# A helical minibinder meets Cas2

The starting design is an 85-residue minibinder that lays its first two helices against a mostly helical patch of the CRISPR-associated endoribonuclease Cas2 from Chloroflexota. Every structure and outcome here comes from computation, with no affinity ever measured.

Target sequence: MNRVIVTYDITDDKARKKISDCCLDYGLDRHQFSVFSGLLKPIHLRALAKALEPLTETGQVLIIQIAADDWEKRIEIGARP

Starting design: SSEEILVEQLELVREILSGVPSEIKFRAKDEVAKIVESFSEKDLEKVLEKLRSQAEKVKGASPEERLKVMYGILRELREMRERRQ

On the binder's first helix, Glu3, Leu6, Val7 and Leu10 cover the target's Ile43, Arg46, Ala47 and Lys50, while Glu11 reaches target Tyr26 and Ala51. Binder Arg14 joins Ser22, Lys25 and Lys29 of the second helix around target Asp25. Nearby, binder Phe26 and Asp30 meet target His44.

## The fourth helix and the start of the first

The first step, I73V, leaves the prediction essentially unchanged. Neither isoleucine nor the smaller valine keeps any contact with Cas2 from this spot on the binder's fourth helix, so the starting sequence remains the working design.

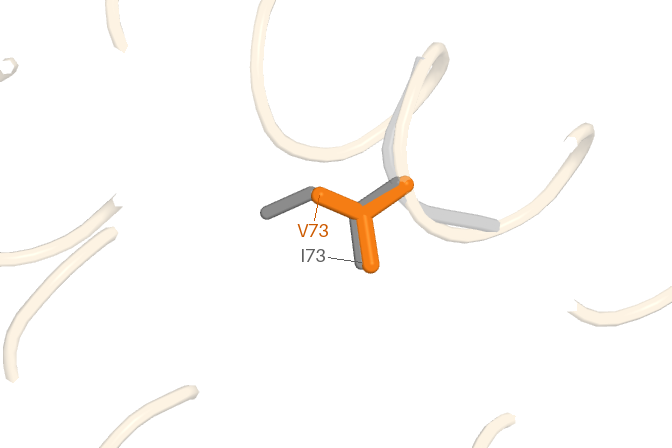
I73V, with no target residue near enough to draw; close-ups show the old side chain in gray, the new one in orange and target residues in blue. These views use one predicted model apiece and draw its polar contacts as dashes; the text counts only contacts that most of the models share.

L6I comes out ahead in the prediction and is carried forward. Both side chains rest against target Ile43, so the contacts alone do not explain the gain. Isoleucine is similarly hydrophobic but branches closer to the backbone, which may make for a snugger fit.

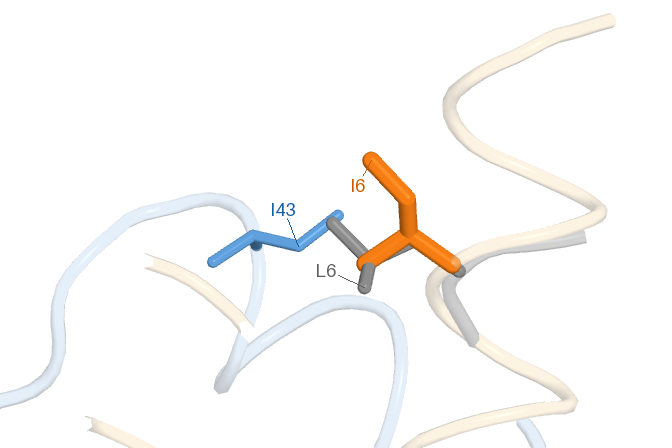
L6I beside target Ile43.

E3W+I6S is expected to hurt, and the pair is dropped. Binder Glu3 touches target Ile43 and forms a salt bridge with Arg46, whereas tryptophan only leans on the arginine. Ser6 still reaches target Ile43 but offers it little nonpolar surface. Either change could be responsible.

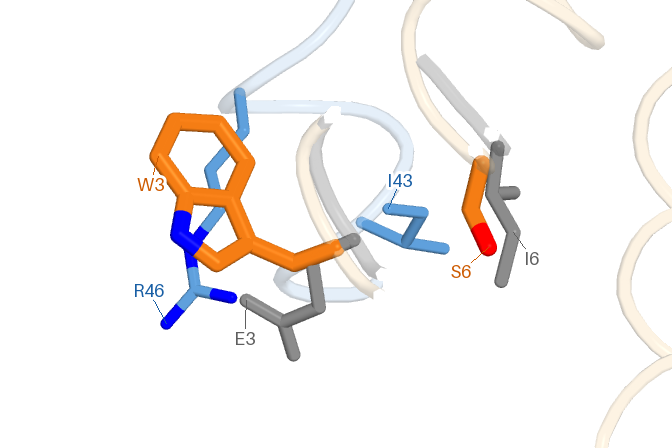
E3W+I6S with target Ile43 and Arg46.

## Around target Tyr26, and out on the third helix

E11N+F26S is expected to help, and both mutations join the working design. Binder Asn11 keeps the glutamate's hydrogen bond to target Tyr26 and trades contact with Ala51 for contact with Ala47, including a hydrogen bond to its backbone.

On the second helix, the Phe26 ring that lay against target Tyr26, Gly27 and His44 is gone, and Ser26 makes a backbone-to-backbone hydrogen bond with target Asp25. The smaller residue may let the main chains draw closer. Binder Asp30 also loses its salt bridge to target Lys41. Since the mutations arrive together, neither can claim the gain alone.

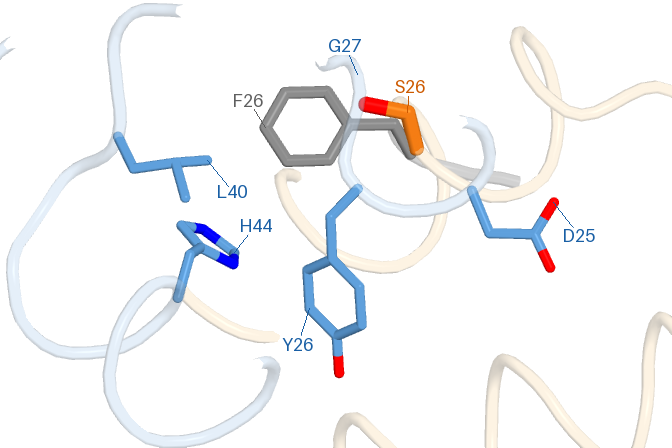
F26S among target Asp25, Tyr26, Gly27, Leu40 and His44.

K50L makes no real difference to the prediction and is left behind. This is the binder's own Lys50, on the third helix, where neither lysine nor leucine has a lasting partner on the target.

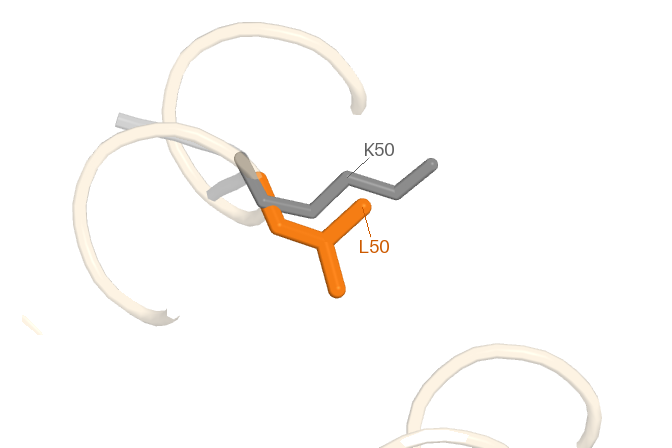
The binder's K50L, with no target residue close enough to appear.

With K29I, the design comes out ahead, and this becomes the working design. Binder Lys29 hydrogen-bonds to the backbone of target Asp25 and lies against Tyr26. Isoleucine gives up the hydrogen bond but stays on the ring, which binder Arg14 now touches too. A compact hydrophobic side chain plausibly suits this aromatic surface better than a flexible, charged one.

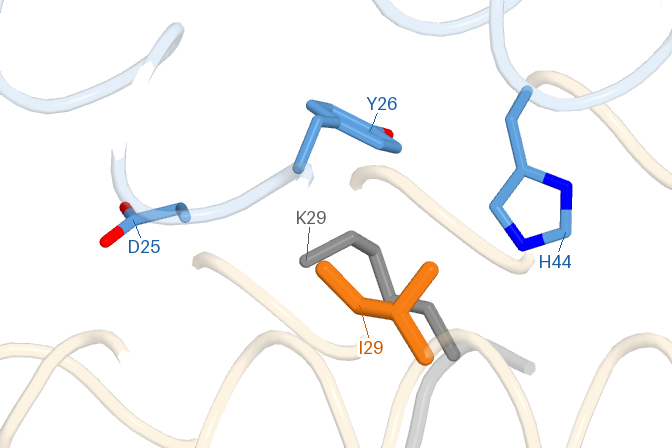
K29I with target Asp25, Tyr26 and His44.

## The surface around target Ala47

V7W falls behind in the prediction, so valine stays. Binder Val7 sits against target Arg46, Ala47 and Lys50, and tryptophan keeps those neighbors while adding Ile43. Touching more of the target need not mean fitting it better: the large ring may be awkward to accommodate between the helices.

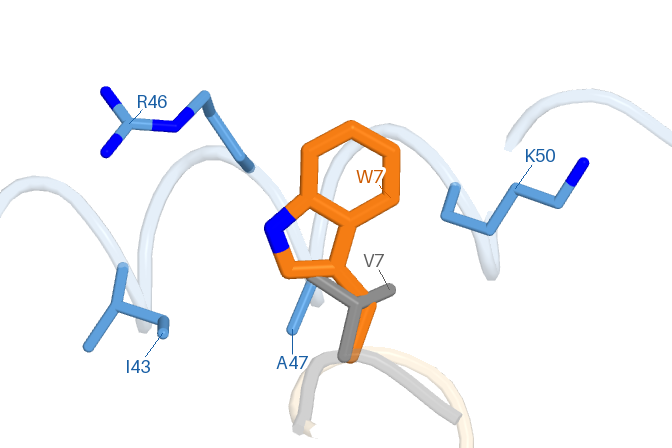
V7W against target Ile43, Arg46, Ala47 and Lys50.

L10K is expected to hurt badly and is discarded. Binder Leu10 covers the small, nonpolar side chain of target Ala47. The lysine variant cannot be placed reliably on Cas2, so its contacts are unknown. A likely cause is the cost of burying a charge where nothing balances it.

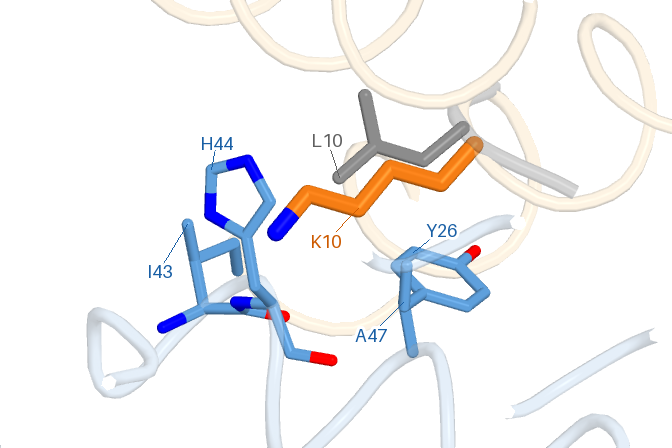
L10K laid onto the earlier design's pose, with target Tyr26, Ile43, His44 and Ala47.

## Facing target Asp25 and His44

R14D+A33G comes out behind the working design. Binder Arg14 forms a salt bridge with target Asp25 and lies along Cys22 and Tyr26. Aspartate loses these interactions and sets one negative charge beside another. Binder position 33 only grazes target His44 either way, and Leu10 gains contact with that histidine. Repulsion is the natural suspect, although glycine can also destabilize a helix, and this step cannot separate the two.

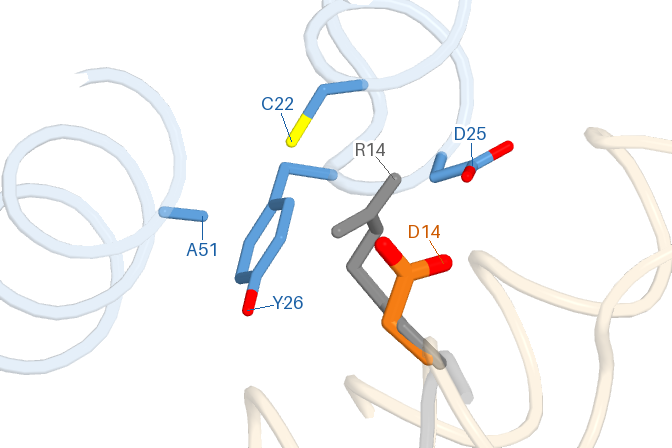
R14D with target Cys22, Asp25, Tyr26 and Ala51.

The prediction is indifferent to D30N, and aspartate stays. In the working design, binder Asp30 only brushes target Lys41 and His44, and asparagine brushes just the histidine. The charge seems to matter little here.

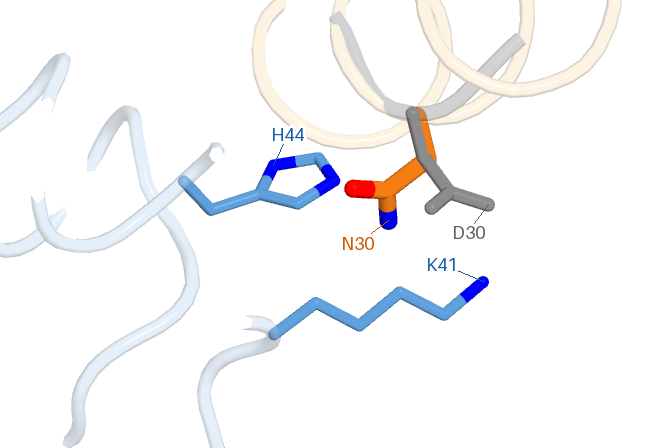
D30N near target Lys41 and His44.

R14K is expected to hurt, so arginine is retained. Lysine preserves the salt bridge to target Asp25 and the contact with Cys22, but no longer touches Tyr26. Positive charge thus appears to be only part of the job, with arginine's broad, flat guanidinium group perhaps supplying useful packing against the ring.

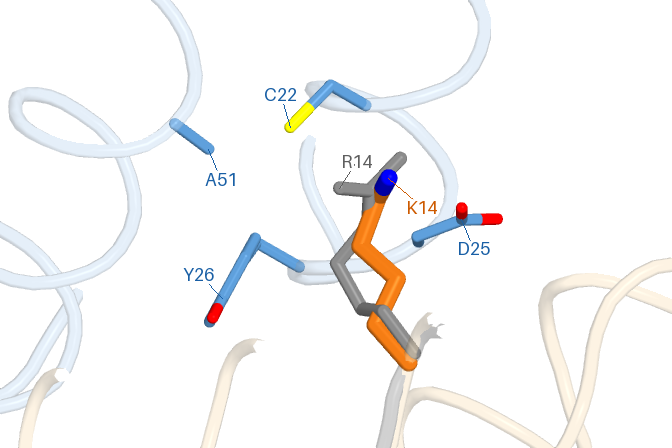
R14K beside target Cys22, Asp25, Tyr26 and Ala51.

## Beside target Arg46 and Ile43

E4Y comes out about level and is not adopted. Binder Glu4 makes only glancing contact with target Arg46, and tyrosine finds no consistent partner, so little is lost or gained.

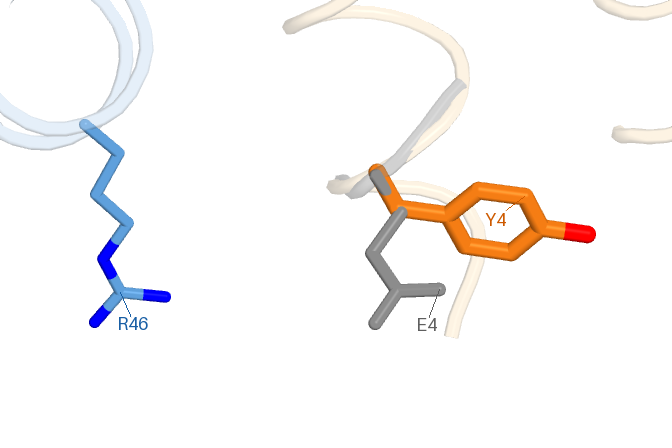
E4Y near target Arg46.

I6D puts the design behind in the prediction. Aspartate still meets target Ile43, but a carboxylate is probably a poor match for that hydrocarbon side chain. The effects also spread: binder Glu3 loses target Ile43 and binder Arg14 loses target Tyr26, while the binder's Leu10 and Asn11 settle against target His44 and Ala47, respectively. Ile6 stays.

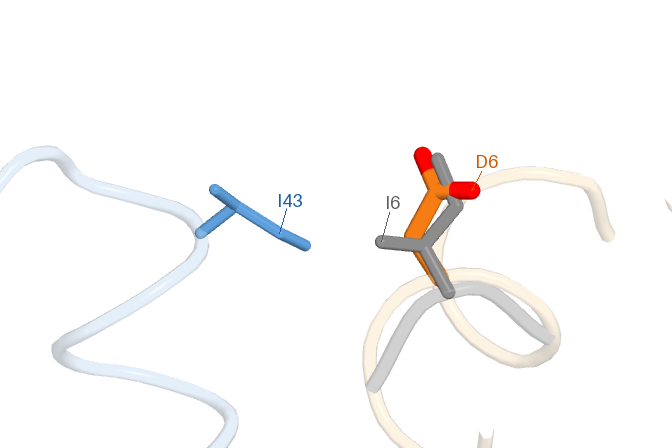
I6D against target Ile43.

## Polar side chains on both interface helices

S22K is expected to hurt and is set aside. Binder Ser22 nestles against target Leu24 and Asp25, hydrogen-bonding to the latter. Lysine keeps only the Leu24 contact. Although its charge complements aspartate, it seems too long to engage from where the short hydroxyl does.

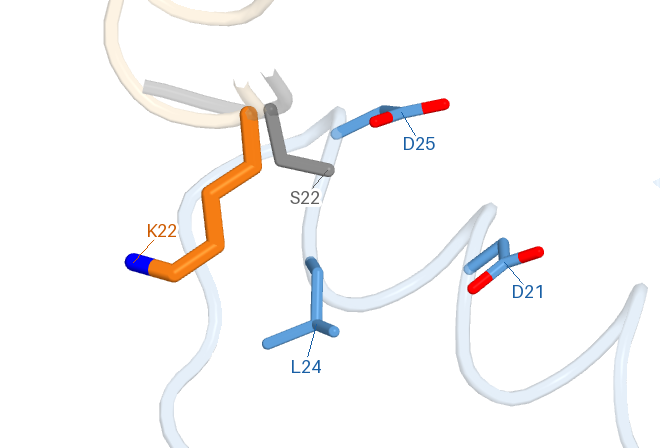
S22K with target Asp21, Leu24 and Asp25.

D30E leaves the prediction about where it was, and the working design stands. The longer acid skims target His44 and does not restore the salt bridge to Lys41, again suggesting that binder position 30 contributes little.

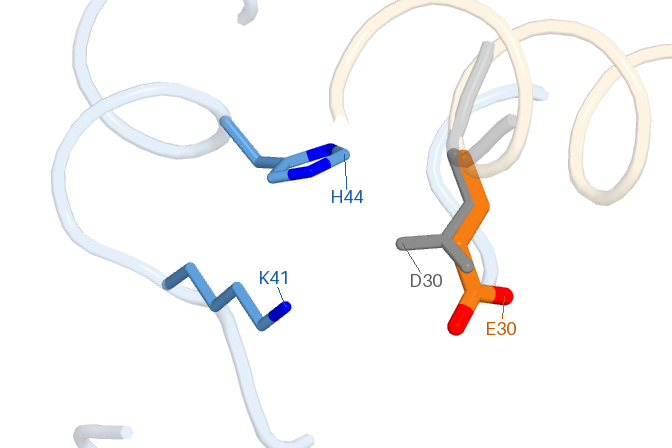
D30E near target Lys41 and His44.

N11L is expected neither to help nor to hurt, so asparagine remains. Leucine gives up the hydrogen bonds to target Tyr26 and the Ala47 backbone, resting on Lys50 and Ala51 instead. Meanwhile, target Tyr26 gains contact with binder Ser26 and loses it with Arg14, and binder Asp30 hydrogen-bonds to target His44. These gains and losses may roughly cancel.

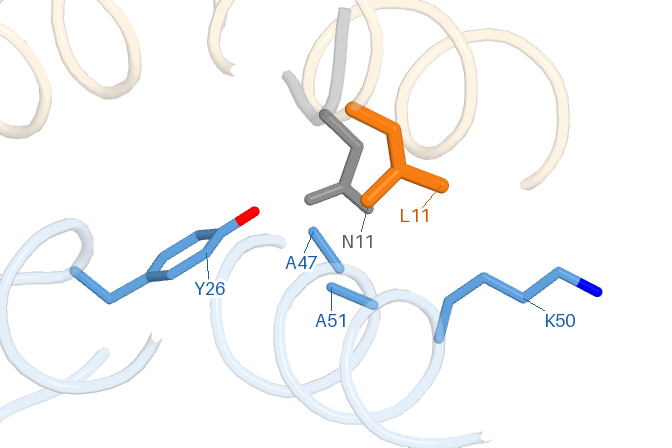
N11L among target Tyr26, Ala47, Lys50 and Ala51.

## The interface as a whole

The best design overall carries L6I+E11N+F26S+K29I. It comes out far ahead of the start in the prediction, and its interface is modelled with confidence.

Final design: SSEEIIVEQLNLVREILSGVPSEIKSRAIDEVAKIVESFSEKDLEKVLEKLRSQAEKVKGASPEERLKVMYGILRELREMRERRQ

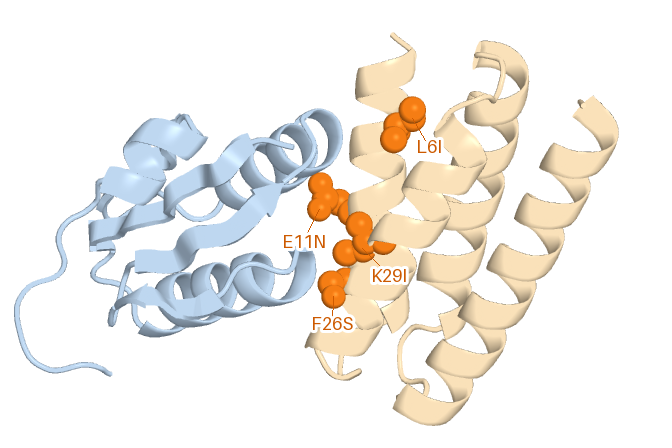
The final complex, with Cas2 in pale blue, the binder in pale orange and the side chains that differ from the start as orange spheres.

Along the target helix bearing Ile43 and Ala47, the predictions favor moderately sized hydrophobic side chains: the binder's Ile6, Val7 and Leu10, flanked by Glu3 pairing with target Arg46. Around target Asp25 and Tyr26, they favor arginine at binder position 14, a small hydrogen-bonding residue at 22 and isoleucine at 29. Binder Lys25 also forms a salt bridge with Asp25, though no step tests it. Asn11 and Ser26 are favored as a pair, with leucine serving about as well at 11.

The predictions argue most strongly against lysine at binder position 10. They also disfavor an acid at 6, a bulky ring at 7, lysine at 14 or 22 and, probably, an acid at 14 facing target Asp25. The mutations tried at binder positions 4, 30, 50 and 73, at or beyond the edge of the interface, make little predicted difference.